Mutating a minibinder against a gliding motility-associated protein

The target is a gliding motility-associated C-terminal domain-containing protein from Chitinophagaceae, and the sequence used may be just one domain of it.

Target sequence: MIRVIGITLVLLASLVYKSSAQEAKMNANQTQVKQRNIMIPNAFTPNGDGVNDVFKLINVSGEQLLELKIFNRWGTIVYSSTDAGEGWDGRYKNAEQPVGVYGYGIRIKYNDGVIETYRGTITLIR

The binder is a 66-residue minibinder with two helices.

Starting sequence: MSRRRRRLRAYREFMDGLYRDFERPMREYRRRYGDGGDPEDLEEYIREYHEKANENFDEFMEVFFD

The two are predicted to dock like this:
């Protein structure tokens, strides 16, 4: 009776410890990913169907958007924002911008105070 | 020629190249699958193409933002 109970408690404690250690290890990895968890889309479809109708940052959680600029193929700024809650709807001066590839420049201040600059392209599809 | 004008010219040449290399596959994809294609498949195709194109884009764009 006592030996069986003791073995059971040790096995249960080992399972809890393994689960807690595995969870802590996973949480440590997820914490690092969560600190740099912002995603920048490569494409959007501003066609009014309610899906991907704006280009915006994904998974913003306390990070500061210092600068977001969108450039057309000729280098004209067609969108500029410091509000991560906003997004570009593919219009400039009340005109729909053509289907194609656009450049972006983005500066983000992360929760640890580090500032990162991201540059790349997005595709506007209709 | 100023640094800004050189940067803009280089940007435009890079973007013209991207348009040429990207625009044709896009039209072929849409011609083959029309508007009935799965939007997620098209976005995945575009994402893979952008990843390849962007391998050099970051270095290029540093001239504009630094």

The target's site combines strand residues (F71, G100 to Y104, R119 to T121 and T123) with loop residues (N42 to T45, N47, D49, V51, N52, N72 to G75, V99, I125 and R126). Every structure and outcome here is a prediction from a model, and none has been checked by experiment.

Each mutant is compared with the parent, the best design so far. The first parent is the starting design, which cannot be placed reliably on the target, so its contacts are unknown.

Mutant 1. Y11F removes a hydroxyl from the binder's first helix, and M15L replaces a flexible side chain nearby with a branched one. Neither original residue has known contacts. Following these mutations, the target is predicted to be bound worse than by the parent. The mutant also lacks a dependable pose, so contacts cannot explain the loss, and the parent stays.

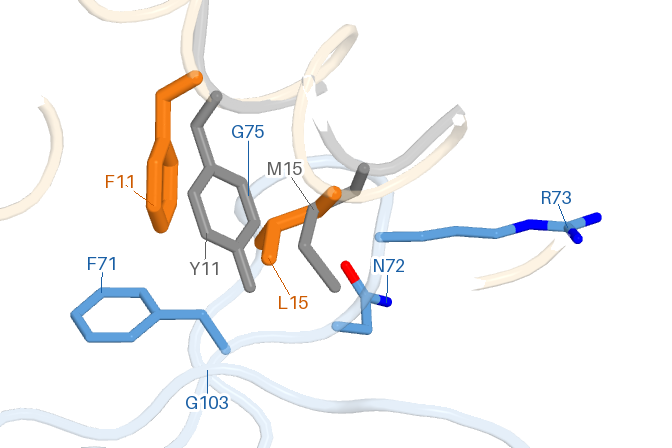
Y11F and M15L near target F71, N72, R73 and G75, with the old binder laid onto the new pose; close-ups show old side chains in gray, new ones in orange and target residues in blue. Dashes in these pictures mark polar contacts in a single prediction; the discussion ignores those that don't recur across predictions.

Mutant 2. H50L and F65L put leucine in place of two rings on the binder's second helix, neither with an established partner. Predicted binding worsens, and the pair is dropped. Leucine cannot form histidine's side-chain hydrogen bonds and offers less surface than phenylalanine, but with the placement still uncertain, neither difference can be blamed.

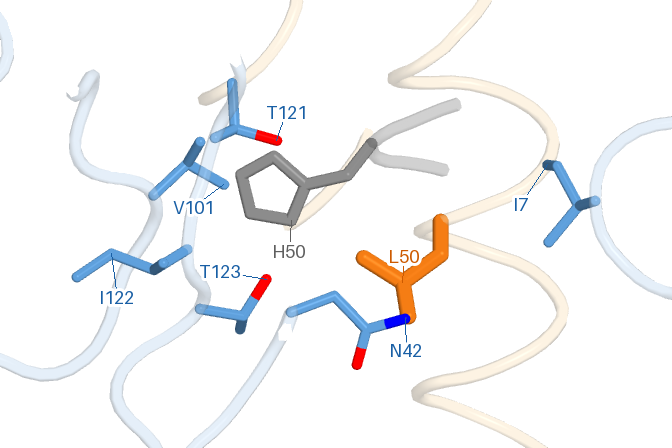
H50L with target N42, V101, T121, I122 and T123.

Mutant 3. L8V shortens a hydrophobic side chain on the first helix, while H50R puts a long, positive one on the second. What the old residues touch is unknown. Against the parent, this mutant loses on predicted affinity and is set aside. Valine generally suits helices less well than leucine, though no reliable complex emerges to suggest a cause.

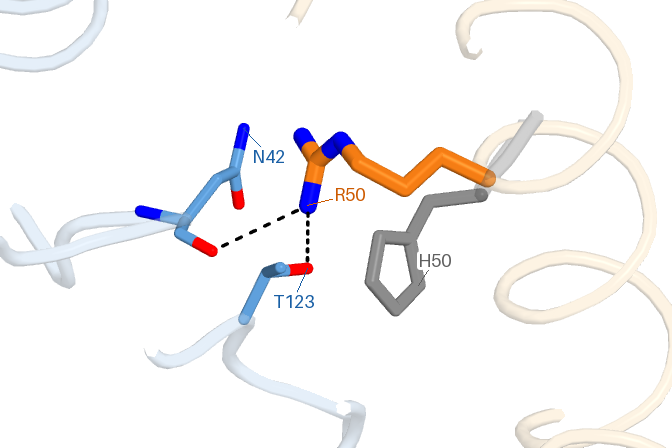
H50R near target N42 and T123, with the old binder laid onto the new pose.

Mutant 4. Y11Q swaps an aromatic ring on the first helix for an amide. On the second, E43K reverses a charge and N54Q lengthens a side chain. None of the three has known partners in the parent. The mutant's computed affinity decreases, so it is discarded. Its position on the target is unresolved, and the result judges only the combination.

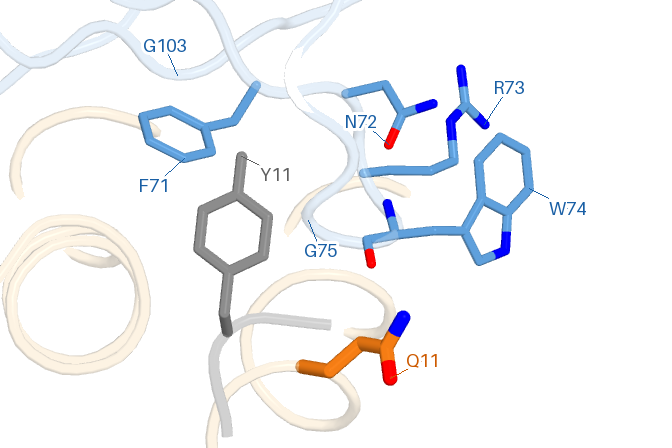
Y11Q with target F71, N72, R73, W74 and G75.

Mutant 5. M15L and F65L return, now with R30Q, which removes a positive charge from the first helix. The old contacts are again undefined. This mutant is expected to bind the target worse, and the parent stands. No trustworthy pose explains why. Both leucine mutations have now lost in two combinations, although neither has been tried alone.

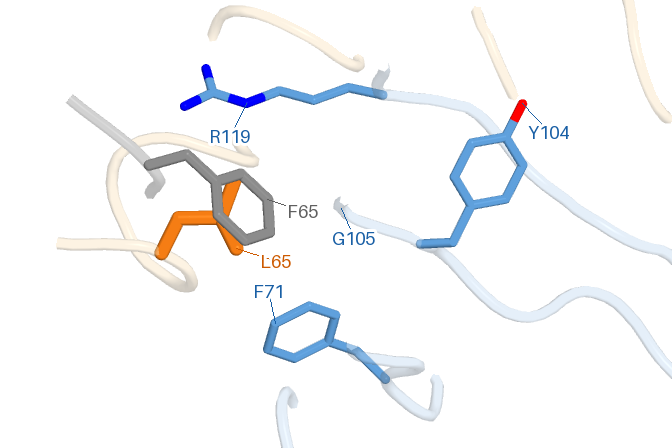
F65L with target F71, Y104, G105 and R119.

Mutant 6. E51G removes an acidic side chain from the second helix, and F57L replaces a ring further along it. Neither old residue can be assigned a partner. With these mutations, the target is predicted to be bound less well, and both are dropped. Glycine tends to loosen a helix, which may contribute, but the pose is too uncertain to tell.

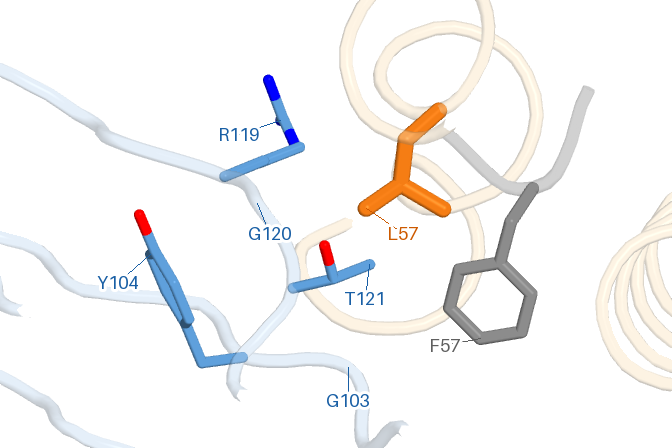
F57L with target G103, Y104, R119, G120 and T121.

Mutant 7. L8F enlarges a hydrophobic residue on the first helix, and E62H removes a negative charge from the second. Their contacts in the parent are unknown. The modelled consequence is weaker binding, so the starting design remains the parent. The mutant finds no settled position either, leaving the loss unexplained.

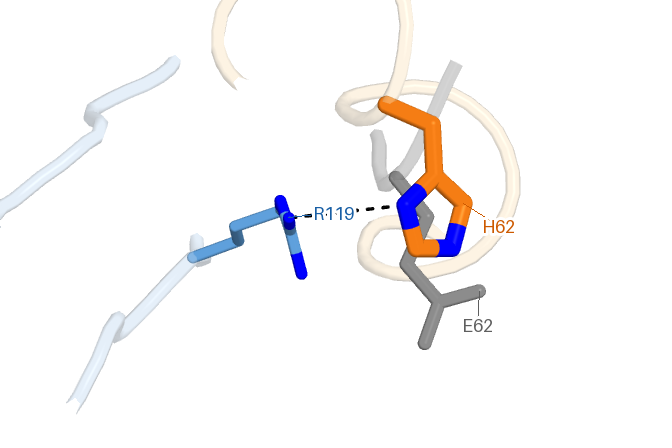
E62H with target R119.

Mutant 8. F22L trims an aromatic residue on the first helix and accompanies E43K on the second. Neither old residue has defined contacts. Against the parent, the mutant wins on predicted affinity by a large margin and becomes the new parent. A credible pose now appears. Binder L22 grazes target V101 and T123, while binder K43 rests against target N42 and hydrogen-bonds to it through its own backbone. The smaller leucine may let the helices settle, and lysine may suit the neighborhood of the target's acidic D49 better than glutamate. However, E43K also featured in mutant 4, which lost, so the credit belongs to the pair.

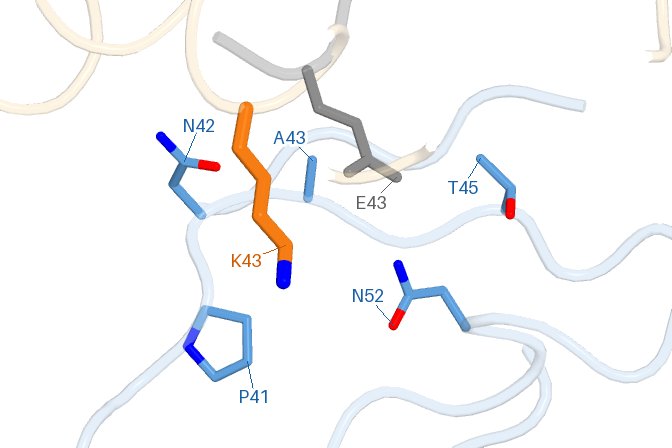
E43K with target P41, N42, A43, T45 and N52.

Mutant 9. D16T alters a first-helix residue that brushes target R73. F64S removes a second-helix ring that lies against target F71 and G75. Predicted affinity falls sharply, and the parent is kept. Neither new residue holds a steady contact, and binder D58 loses its packing and backbone hydrogen bond with target R119. Giving up both a negative charge near arginine and a hydrophobic contact is a plausible cause.

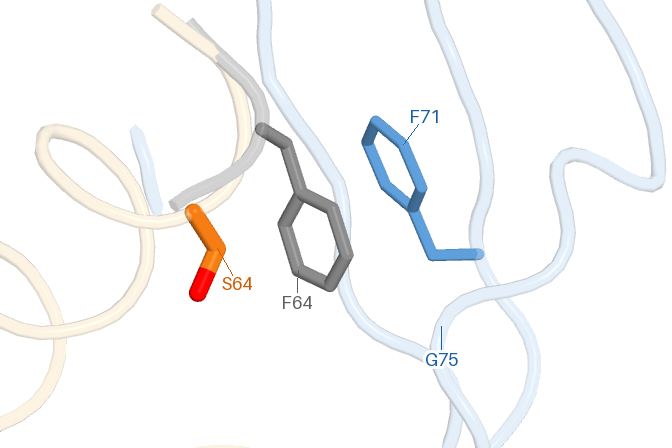
F64S with target F71 and G75.

Mutant 10. L18F enlarges a first-helix residue that sits on target V101 and T121. On the second helix, F57W enlarges a ring covering target G103, R119, G120 and T121, and E62Q neutralizes a residue just reaching R119. This mutant is predicted to bind far worse and is rejected. It no longer has a reliable pose. The target's glycines offer a flat surface for a ring, and the larger side chains may not fit so close to the strands.

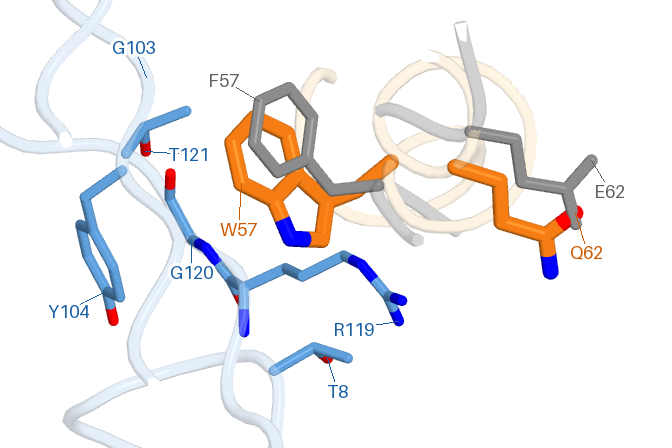
F57W and E62Q with target G103, Y104, R119, G120 and T121.

Mutant 11. Y19Q replaces a first-helix ring lying on target R73 and G100, and P25L removes a proline from that helix with no lasting target contact. H50T shrinks a second-helix residue that packs against target N42 and T121 to T123, hydrogen-bonding to N42, T121 and T123. Following these mutations, the target is predicted to be bound better, and all three are carried forward. Binder Q19 still meets target R73 and now hydrogen-bonds to the backbone of V99 and V101. Binder T50 keeps only the packing on target N42, L25 stays off the target, and L22 settles onto target G100 and T123. Some contacts go, including binder L18 with target T121, and binder D38 nears the like-charged target D49. Glutamine's backbone bonds and a more regular helix without proline may outweigh these costs.

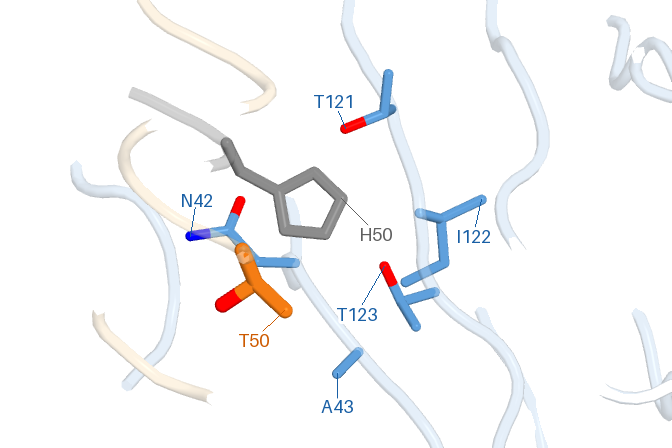
H50T with target N42, A43, T121, I122 and T123.

Mutant 12. P39Y, N54Y and F57Y place three tyrosines on the second helix. Binder P39 rests on target T45 and R126, N54 hydrogen-bonds to target N42 and T121 and packs on G120 and T121, and F57 covers the patch around target G103 and G120. Computed binding worsens greatly, and the parent stays. Binder Y39 adds contact with target N47 and a bond to the R126 backbone, and Y57 keeps the old partners. But Y54 loses asparagine's side-chain hydrogen bonds, and binder E40 lets go of target T45 and V51. The bulky rings may disturb a close fit despite the added contacts.

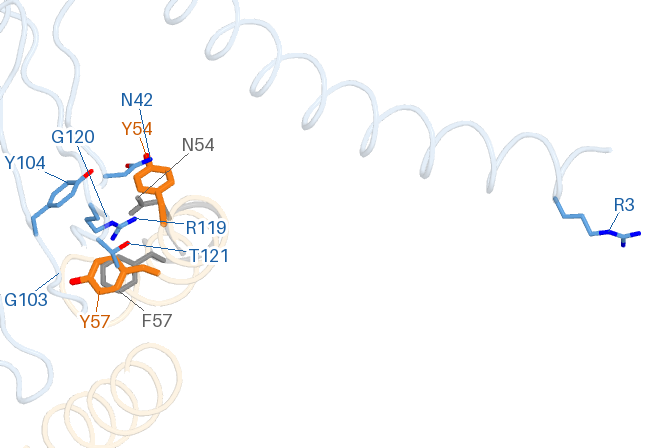
N54Y and F57Y with target N42, G103, R119, G120 and T121.

Mutant 13. R12M and M15Y both lie on the first helix. Binder R12 packs against target W74 and hydrogen-bonds to its backbone, while M15 nestles among target R73, V101 and Y102. Against the parent, the mutant loses heavily on predicted affinity and is discarded. The pose becomes unreliable. Methionine cannot supply arginine's hydrogen bond, and position 15 may need a flexible, unbranched chain, which would also fit the losses with M15L.

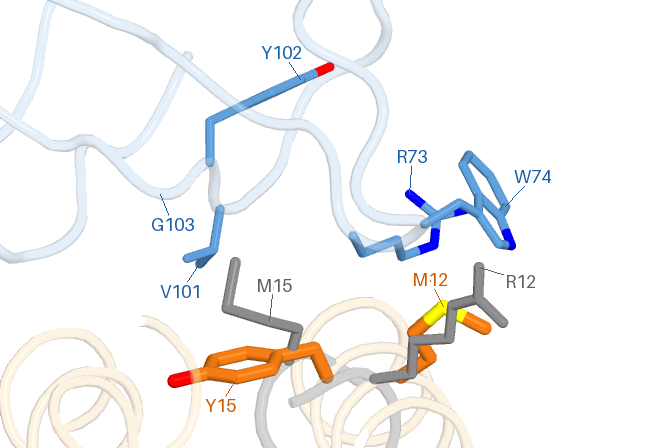
R12M and M15Y with target R73, W74, V101 and Y102.

Mutant 14. N54S shortens the second-helix residue that hydrogen-bonds to target N42 and T121. D58A, a turn further on, removes a salt bridge and packing with target R119. Predicted affinity increases greatly, and this mutant becomes the parent. Binder S54 bonds to the backbone of target T121, and its own backbone bonds to T121 too, while A58 only skims R119. Binder L22 and Y49 gain target V101, and T50 gains target T123, although binder F64 and F65 leave target F71. Smaller side chains may let the helix sit closer to the strand, consistent with the losses involving N54Q and N54Y, but the two mutations cannot be separated.

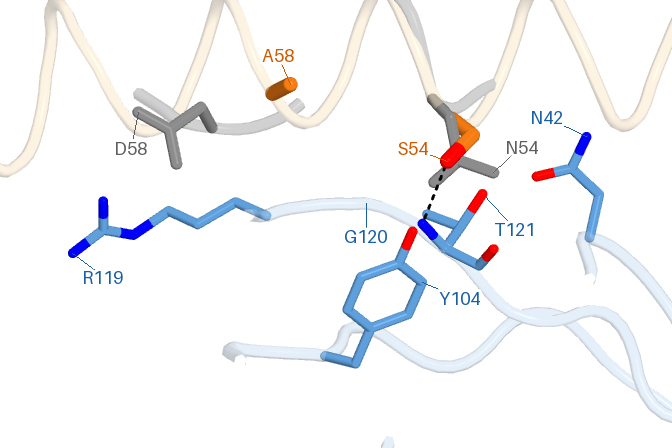
N54S and D58A near target N42, R119, G120 and T121, with the old binder laid onto the new pose.

Mutant 15. L8Y changes a first-helix residue in light contact with target W74 and G75. E55D shortens a second-helix residue with no stable target partner. The mutant is expected to bind about as well, so the parent is retained. Binder Y8 gains a hydrogen bond to the backbone of target W74 while binder R12 loses its own, an exchange that may bring no net benefit.

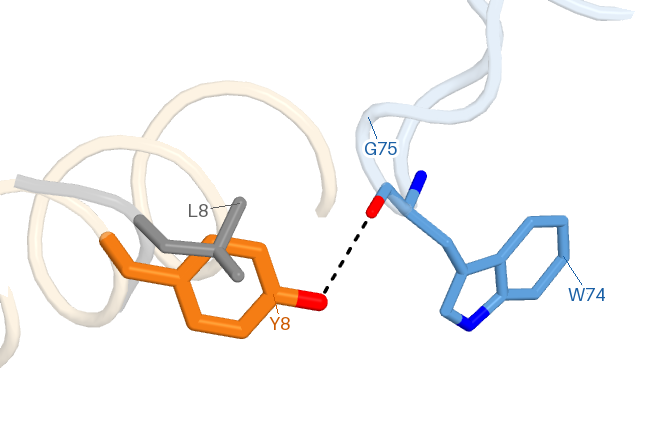
L8Y with target W74 and G75.

Mutant 16. D21Q and L25F alter first-helix residues that make no steady target contact. I46V shortens a second-helix residue packed against target I125. After these mutations, the target is predicted to be bound far worse, and none is kept. Binder Q21 and F25 remain off the target, and V46 hardly reaches I125. Binder Y49 and T50 lose target V101 and T123, and S54 loses its own backbone's bond to target T121. Binder M61 and F64 gain target F71, apparently without compensating. The shorter valine may loosen the second helix's grip, though indirect effects of the other mutations are possible.

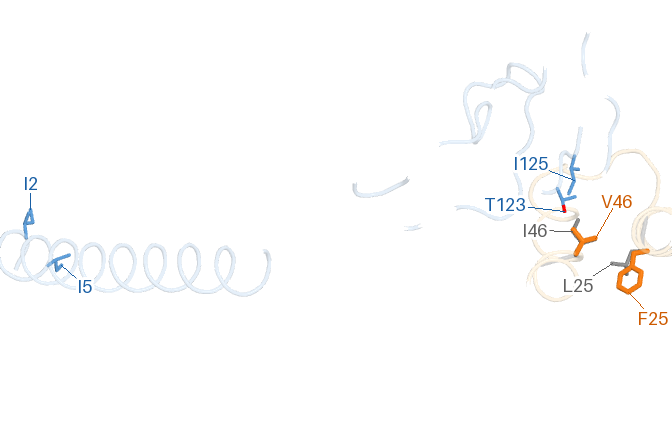
I46V and L25F with target I2, I5, T123 and I125.

Mutant 17. Y11L removes a first-helix ring that packs on target R73 and G75 and hydrogen-bonds to the N72 backbone. P39N replaces the proline on target T45 and R126, and D66Y changes the binder's terminal residue, which grazes target R119. Modelled binding worsens, and the parent stands. Binder L11 touches target F71 instead, N39 keeps proline's partners, and Y66 has no steady contact. Binder R12 loses its bond to target W74, though R12 and Q19 gain contacts with target R73. The losses with Y11F, Y11Q and Y11L together suggest that both ring and hydroxyl matter, although none was tried alone.

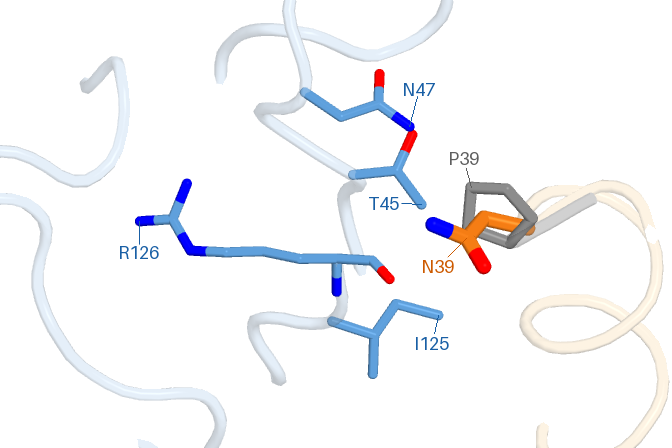
P39N with target T45, N47, I125 and R126.

The best design is mutant 14, which carries Y19Q, F22L, P25L, E43K, H50T, N54S and D58A. It is predicted to bind far better than the starting design, and its interface is modelled with confidence.

Final sequence: MSRRRRRLRAYREFMDGLQRDLERLMREYRRRYGDGGDPEDLKEYIREYTEKASENFAEFMEVFFD

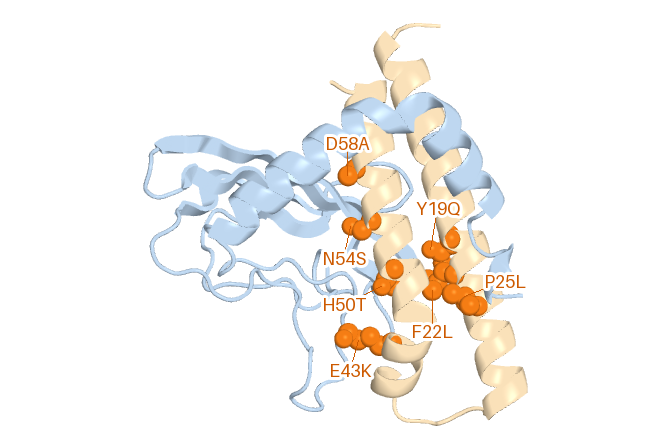
The whole final complex, with the target in pale blue, the binder in pale orange and side chains that differ from the start as orange spheres.

Since mutations always came in groups, the preferences at single positions are inferences. On the binder's first helix, the predictions favor side chains that can hydrogen-bond to the target's backbone: Y11 to target N72, R12 to target W74 and Q19 to target V101. Binder D16 supplies a salt bridge to target R73. Flexible or medium-sized hydrophobic residues, binder M15, L18, L22 and M26, cover target V99 to Y102.

On the second helix, the predictions favor binder P39 and E40 against the target's T45 loop, and L42, K43 and a full-length I46 around target I125. Small residues suit the stretch beside the target's R119 to T123 strand, with polar T50 and S54 followed by A58. Binder Y49 rests on target V101, while F57 offers a plain phenyl ring to the flat patch at target G103 and G120.

The predictions argue against added bulk at binder positions 15, 18, 54 and 57, against shortening I46 or F57, and against removing the hydrogen-bonding groups of Y11 and R12. They appear to favor a close fit to the target's strands and exposed backbone, even at the price of a salt bridge to target R119.